Designing a minibinder against Vibrio dihydrofolate reductase

The starting design is a 65-residue minibinder that lays its first helix against dihydrofolate reductase from Vibrio, with a small sheet adding contacts alongside. Every structure and binding outcome here comes from computation, and nothing has been measured.

Target sequence: MIKMIAAISNDLAIGKNNKLLWHIPDDLEWFKSETSGQIIVMGSKTWESLPFRPLPNRRNLVLSRDPNAVFEGAETVSFEQVIELSKDNDVIIIGGGEIYRLFINYAESLLITRVNLSVPDADSFFPEYKDNFKLERVAYKGRCQSSGLIFAIEIYGRQ

Starting binder sequence: MSFEFRQIQIFALAIAEQSEAEGEDTSDIKYFRINGAHIFITPRYVHILDEDGWKKIPREELEKQ

Predicted structure:
């Protein structure tokens, strides 16, 4: 099945080049736990921005429209190849925003870290999902000690 | 250039996993924003992302400045 793992603000913001970018250690541990040993899919821009490649202990897939693109240490895939692979495997979409928008209508599960803040000048957004997805459980609620940010890790299923 | 919130966590994961492979204890990676740069601190290194890209600097070298 296709799963998506994302961190979003109250207003679905996923990106902003500002001083309000955050790091939440409990969310990092969650991300590590949920993706370890799994197939992950990312956009080429996300891949190219990584400090170290591939992300170890995971099968790294990089989505590209160019079938001849080479990403050393990863597998180059098309949208259609991801859909085909997802018939027999769990596949986790890890971003960025373009990739989330591409797969939202095929995702069966959303792993959402919802951070309790507003980002009024956000320039990238997670797709609207609440009409097609139902909250199944809250895996964790917490506060980031360094920033004071309140967050919840929410698991949604397609309805 | 804007970074998505999940991208910062992915960078921290990449640093943690690589640092563990090199023998560091990465149970407590620190993250800071300083003058627009993204700073990730492991026991042995400071990892810096700015407009020029990634830098990896031994912490011992920074103590002498």
């Amino acid at each position: 099945m296709i799963k998506m793992i994302a961190a979003i603000s109250n207003d679905l913001a996923i990106g902003k080049n500002n001083k309000l970018l955050w790091h939440i250690p409990d969310d990092l541990e969650w991300f590590k736990s949920e993706t370890s040993g799994q197939i992950i899919v990312m956009g080429s821009k996300t891949w190219e921005s990584l400090p170290f490649r591939p992300l170890p202990n995971r099968r790294n897939l990089v989505l590209s429209r160019d079938p001849n693109a080479v990403f050393e240490g990863a597998e180059t895939v098309s949208f259609e190849q991801v859909i085909e692979l997802s018939k027999d495997n769990d596949v986790i979409i890890i971003g960025g925003g373009e990739i989330y928008r591409l797969f939202i209508n095929y995702a069966e599960s959303l792993l959402i870290t919802r951070v309790n803040l507003s980002v009024p000048d956000a320039d990238s957004f997670f797709p609207e999902y609440k009409d097609n997805f139902k909250l199944e459980r809250v895996a964790y609620k917490g506060r980031c000690q360094s920033s004071g940010l309140i967050f919840a890790i929410e698991i949604y299923g397609r309805q | 250039m804007s970074f998505e919130f999940r991208q910062i966590q992915i960078f921290a994961l990449a640093i943690a996993e690589q640092s563990e492979a090199e023998g560091e204890d990465t149970s407590d990676i620190k993250y800071f924003r300083i003058n627009g740069a993204h700073i990730f601190i492991t026991p042995r290194y400071v990892h810096i992302l700015d407009e020029d890209g990634w830098k990896k600097i031994p912490r011992e070298e920074l103590e002498k400045q």

Near the beginning of the helix, binder Phe5 sits among target Ile14, Leu21 and Trp22, and binder Arg6 pairs with target Asp27. The middle of the helix meets target Leu28 and Phe31 on one side and the target's Ser49 to Phe52 stretch on the other. Farther along, binder Glu17 and Glu20 face target Arg58 and Lys32. Each candidate makes one or two swaps in the template, meaning the best design so far, and is compared with it.

1. The Phe11Ala variant shows poorer predicted binding. In the middle of the binder's helix, Phe11 rests its ring on target Ser49, Leu50 and Pro51, which alanine's methyl group hardly reaches. Binder Arg6 picks up backbone hydrogen bonds elsewhere, but these apparently cannot make up for the lost packing. The starting design remains the template.

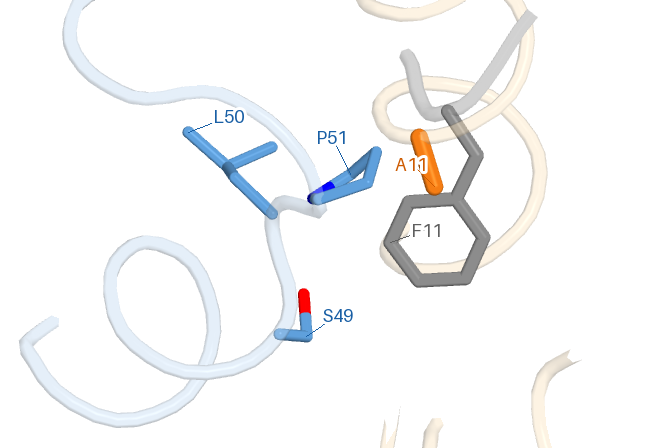
Phe11Ala beside target Ser49, Leu50 and Pro51, with the old side chain in gray, the new one in orange and target residues in blue. Throughout, dashed lines are the polar contacts of just the one model drawn; only those that persist from model to model count as bonds in the text.

2. Against the template, the Ile29Leu variant roughly ties on predicted affinity. This binder loop residue only grazes target His23 as isoleucine and makes no lasting contact as leucine. Binder Gln9 also loses its hydrogen bond to target Asp27. A conservative change at the edge of the interface seems to matter little, and Ile29 stays.

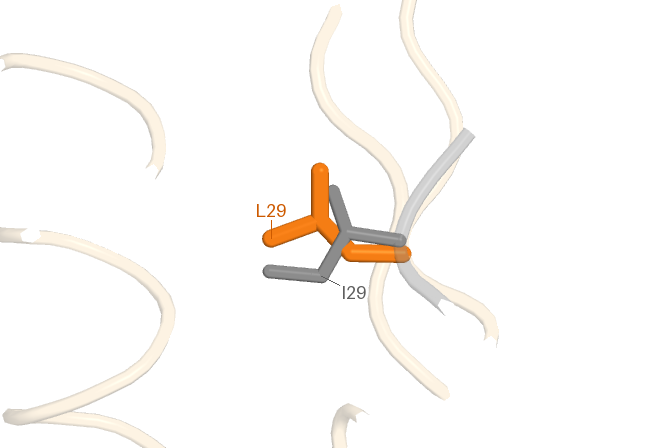
Ile29Leu, with no target residue near enough to be drawn.

3. With Glu17Lys, predicted binding worsens. Late in the binder's helix, Glu17 forms a salt bridge with target Arg58 and a hydrogen bond with Asn57. Lysine still leans on target Pro56, but gives up both polar links and brings a positive charge close to target Lys32, whose salt bridge with binder Glu20 also disappears. This basic patch appears to prefer an acidic partner, and Glu17 is kept.

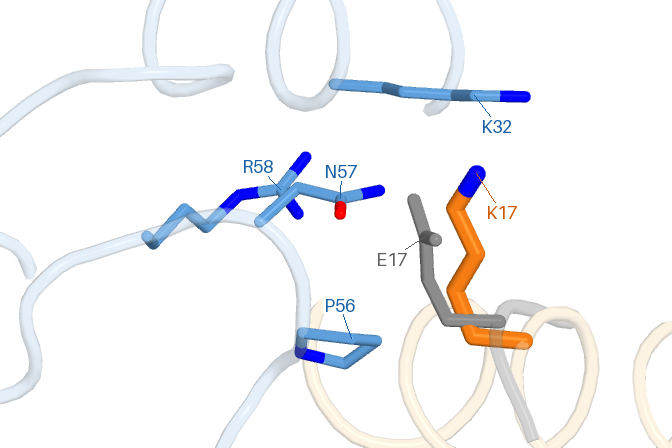
Glu17Lys with target Lys32, Pro56, Asn57 and Arg58.

4. For Gln18His, the computed verdict is an improved binder. Both side chains lie against target Phe52 near the end of the binder's helix, and no contacts change elsewhere. A flat imidazole may fit the phenyl ring better than a flexible amide does, though the contacts alone do not explain the gain. His18 joins the template.

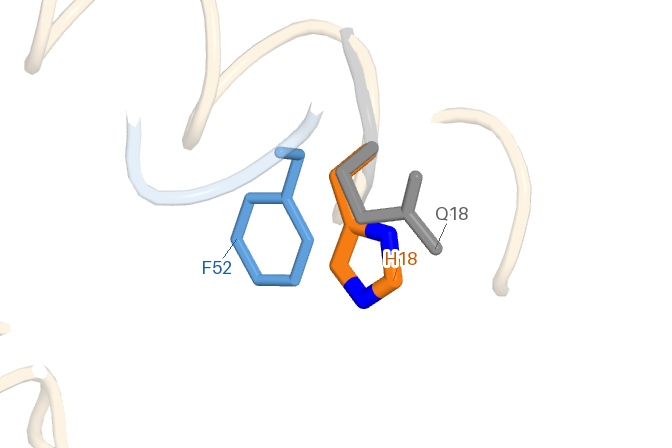
Gln18His next to target Phe52.

5. Glu4Ile reads as a probable loss in predicted affinity. In the template, Glu4 sits in the loop just before the binder's helix, touching target Ile14 and Gly96 and hydrogen bonding to Ser124 and the backbone of Gly97. Isoleucine preserves the packing but has no side-chain acceptor for those bonds. The site seems to need a polar group, so the template retains Glu4.

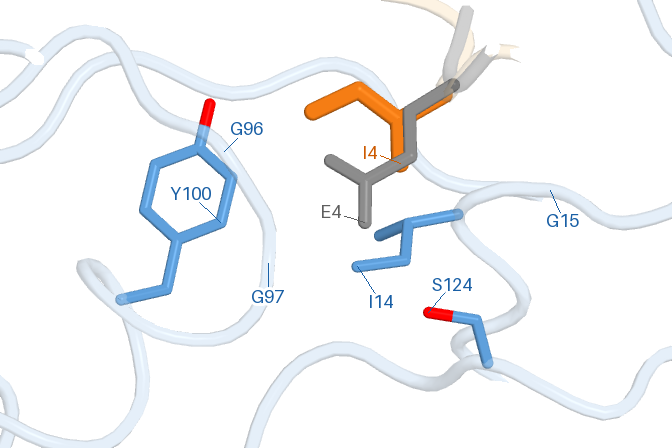
Glu4Ile among target Ile14, Gly15, Gly96, Gly97, Tyr100 and Ser124.

6. Provided Phe5Trp is present, the binder's hold on the target is expected to tighten. At the start of the helix, tryptophan keeps the backbone hydrogen bond to target Ile14 and the packing on Ile14, Leu20 and Trp22, while trading Ala13 and Gly15 for Ala7. The larger indole plausibly fills this mostly nonpolar pocket better. Binder Phe3 and Gln7 also gain contacts with target Ser49 and Thr46, respectively, although binder Gln9 and Ala12 lose some. Trp5 is carried forward.

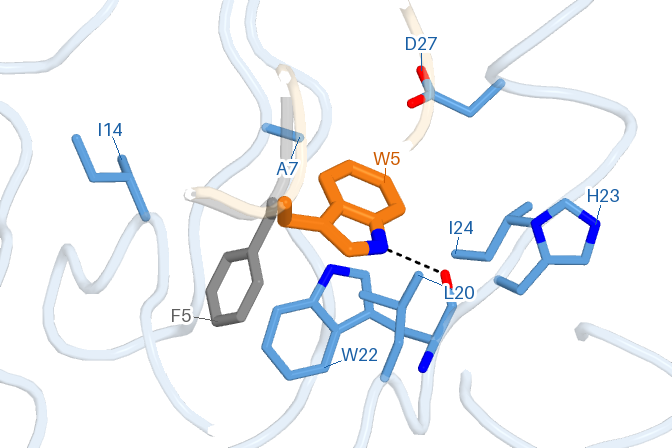
Phe5Trp with target Ala7, Ile14, Leu20, Trp22, His23, Ile24 and Asp27.

7. The candidate combining Phe3Tyr and Ile15Glu shows far poorer predicted binding. No reliable bound arrangement emerges, so its new contacts are unknown. In the template, Phe3 in the binder's opening loop touches target Ser49, and Ile15 in the helix covers target Pro51 and Phe52. Placing a charge against those nonpolar rings could be costly, but the two effects cannot be separated. Neither swap is kept.

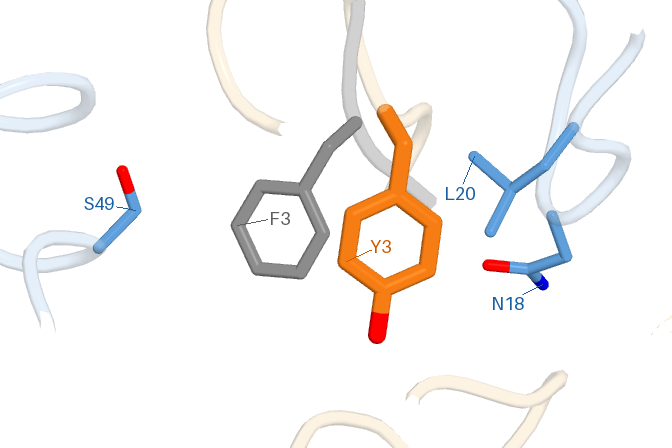
Phe3Tyr near target Asn18, Leu20 and Ser49.

8. Against the template, the variant with Glu4Asp and Phe11Trp about ties on modelled affinity. The shorter Asp4 still hydrogen bonds to the backbone of target Gly97, but lets go of Gly96 and Ser124. Trp11 covers target Ser49, Leu50 and Pro51 as phenylalanine does, and adds hydrogen bonding to Ser49. Each swap preserves the basic chemistry of its position, though a gain at one could mask a loss at the other. The template is unchanged.

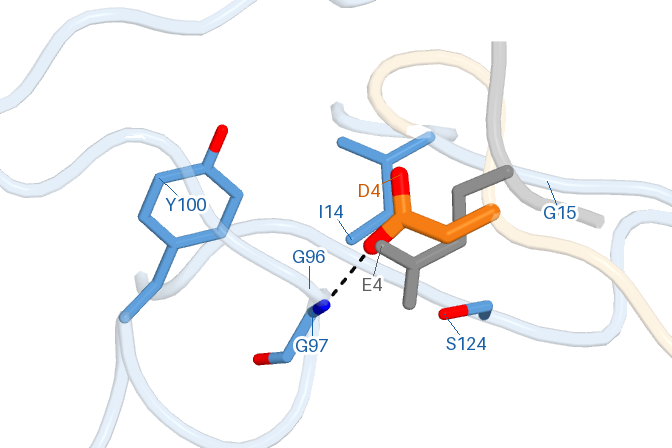
Glu4Asp among target Ile14, Gly15, Gly96, Gly97, Tyr100 and Ser124.

9. With Ile29Thr and Trp54Gln together, predicted binding worsens sharply. The complex cannot be modelled with confidence. Binder Ile29 has little contact to lose, whereas Trp54, on the binder's fourth strand, lies on target Leu50 and Pro51 and hydrogen bonds to the backbone of Ser49. Removing that broad ring is the more obvious suspect, but either swap might also disturb the binder's fold. Both are dropped.

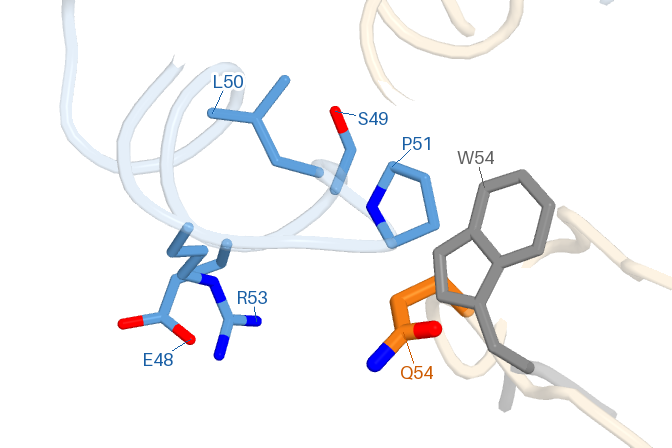
Trp54Gln beside target Glu48, Ser49, Leu50, Pro51 and Arg53.

10. For Phe11Ala, now in the template carrying Trp5 and His18, the computed verdict is a severely impaired binder. Alanine touches target Pro51 but leaves Ser49 and Leu50. Binder Gln7 and Ile10 gain packing nearby without rescuing the result. As in the first candidate, a methyl group seems too small for this surface, and Phe11 stays.

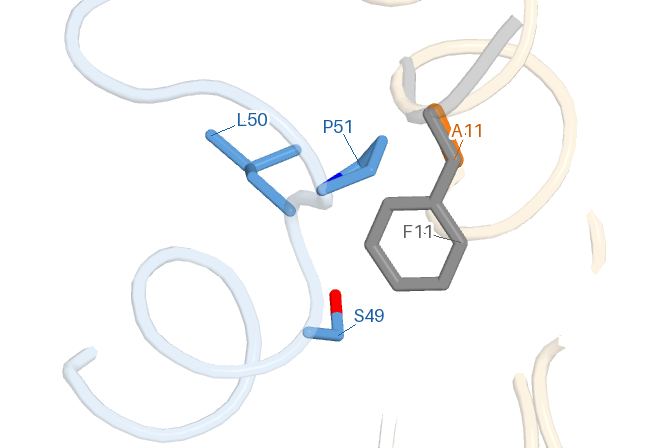
Phe11Ala facing target Ser49, Leu50 and Pro51.

11. Tyr31Phe with Trp54Tyr reads as a probable large loss in predicted affinity. No dependable placement of the binder is found. Tyr31, on the binder's first strand, loses the hydroxyl from a ring that had rested on target Leu20, and position 54 loses the indole that had bonded to the backbone of target Ser49. Keeping both positions aromatic is evidently not enough, though neither swap can be blamed alone. The template stands.

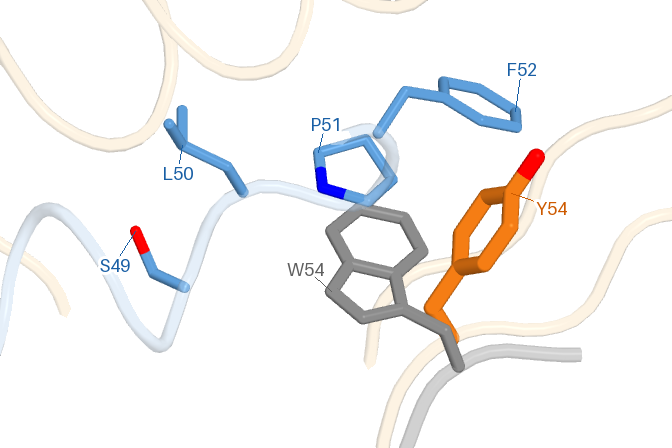
Trp54Tyr beside target Ser49, Leu50, Pro51 and Phe52.

12. Provided Trp5Tyr and His18Phe are both present, the binder's hold is expected to loosen greatly. Tyr5 keeps the backbone bond to target Ile14 and gains a hydrogen bond to Trp22, but no longer packs against Ile14 or Leu20. Phe18 meets target Phe52 just as histidine does. Poorer filling of the pocket would agree with the earlier gain from tryptophan, yet position 18 may share the cost. Trp5 and His18 remain.

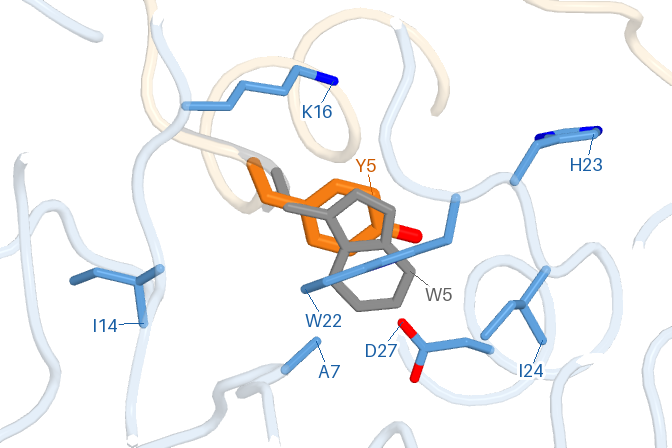
Trp5Tyr with target Ala7, Ile14, Lys16, Trp22, His23, Ile24 and Asp27.

13. The candidate with Arg6Tyr and Glu20Trp shows much poorer predicted binding. Arg6 reaches from the binder's helix to form a salt bridge with target Asp27, hydrogen bond to the backbone of Ala6, and pack on Ala6 and Phe31. Tyrosine exchanges all this for contact with target Ile94. Binder Glu20 only brushes target Lys32 in this template, and tryptophan finds no stable partner there. Losing the arginine is the likelier cause, although it is not tested alone. Neither swap is adopted.

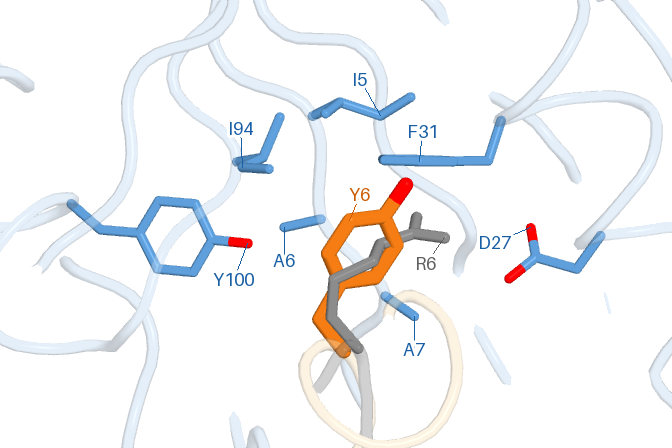
Arg6Tyr among target Ile5, Ala6, Ala7, Asp27, Phe31, Ile94 and Tyr100.

14. Against the template, the His18Ser variant loses on predicted affinity. Serine still touches target Phe52, so the pattern of contacts offers no explanation. Its small side chain presumably covers less of the ring. Histidine now outperforms both glutamine and serine in the predictions, and it stays.

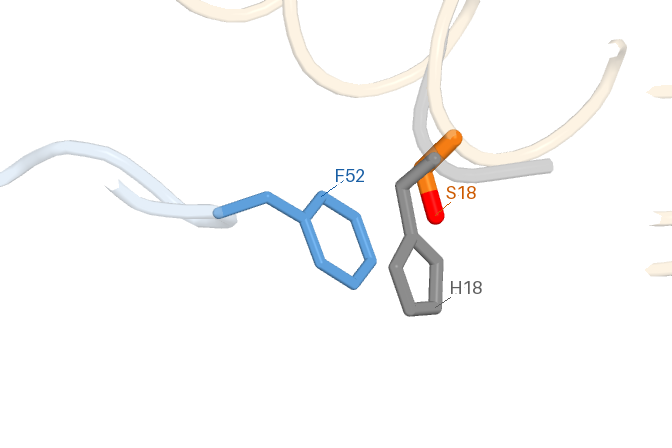
His18Ser next to target Phe52.

15. With Gln7Glu and Gln9Thr together, predicted binding improves. Both lie early in the binder's helix. Glu7 keeps the hydrogen bond to target Thr46 and now packs against it too. Thr9 keeps the bond to target Asp27 while settling against Asp27, Leu28 and Phe31, as suits a side chain with both a hydroxyl and a methyl group. Some contacts fade elsewhere, including binder Glu4's bond to target Ser124. Closer packing with both polar links intact may explain the gain, which belongs to the pair. Both swaps enter the template.

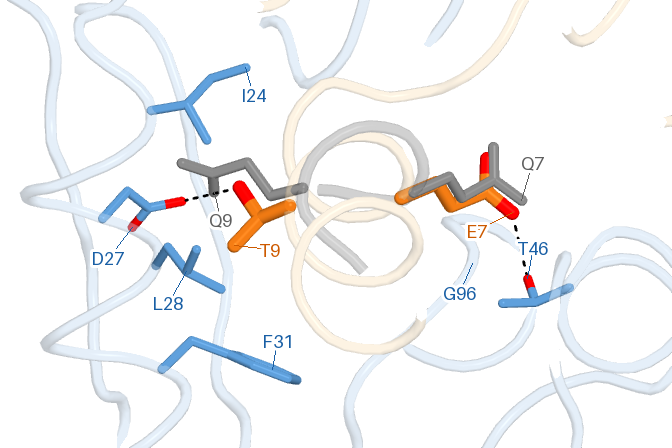
Gln9Thr and Gln7Glu with target Ile24, Asp27, Leu28, Phe31, Thr46 and Gly96.

16. For Phe3Leu, the computed verdict is a roughly equivalent binder. Phenylalanine in the opening loop rests on target Ser49, while leucine merely skims target Gly15 and Lys16. Binder Arg33 also loses its bond to the backbone of target Asn17. These contacts appear to contribute little, and the template keeps Phe3.

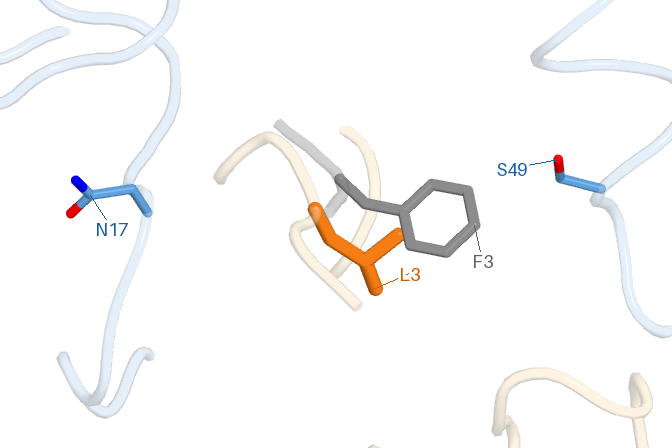
Phe3Leu near target Asn17 and Ser49.

17. Phe11Leu probably makes no real difference to predicted affinity. Leucine gives up target Pro51 but still covers Ser49 and Leu50. Binder Glu7 and Ile10 gain some packing, while Arg33 and Trp54 lose contacts. Set beside the alanine results, this suggests that position 11 needs nonpolar bulk but not necessarily a ring. Phe11 is retained.

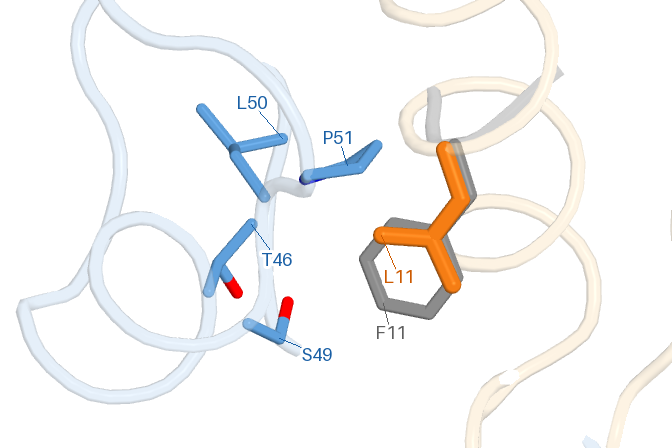
Phe11Leu with target Thr46, Ser49, Leu50 and Pro51.

The best design overall is candidate 15, which carries Phe5Trp, Gln7Glu, Gln9Thr and Gln18His. Its interface is modelled with confidence, and it is predicted to bind far better than the starting design.

Final binder sequence: MSFEWREITIFALAIAEHSEAEGEDTSDIKYFRINGAHIFITPRYVHILDEDGWKKIPREELEKQ

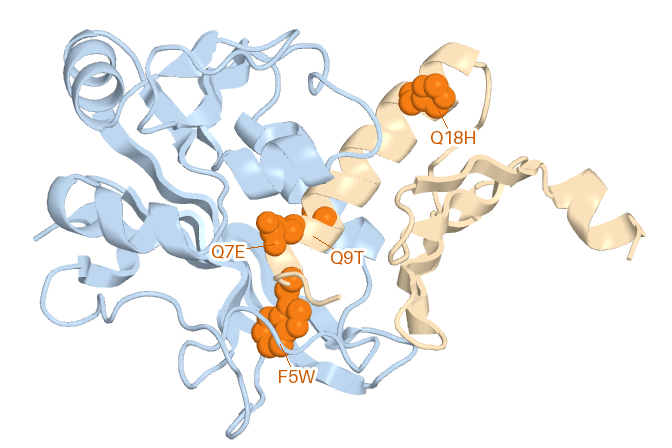
The whole final complex, with the target in pale blue, the binder in pale orange and the side chains that differ from the start as orange spheres.

For this target, the predictions favor a helix held by large side chains and well-placed polar groups. Single swaps support tryptophan at binder position 5 in the pocket by target Ala7 and Ile14, a bulky nonpolar residue at 11 over target Ser49 and Leu50, and histidine at 18 against target Phe52. They also support an acid at 4 by the backbone of target Gly97, and another at 17 facing target Arg58.

Evidence from paired swaps is less direct. It favors Glu7 and Thr9 together, meeting target Thr46 and Asp27, and argues for keeping binder Arg6 on target Asp27 and binder Ile15 and Trp54 over target Pro51. Binder positions 3 and 29 tolerate leucine with no predicted gain. The changes the predictions most clearly discourage are shrinking position 11 to alanine or 18 to serine, replacing the acid at 4 with a hydrophobic residue, and bringing a positive charge to the target's Lys32 and Arg58 patch.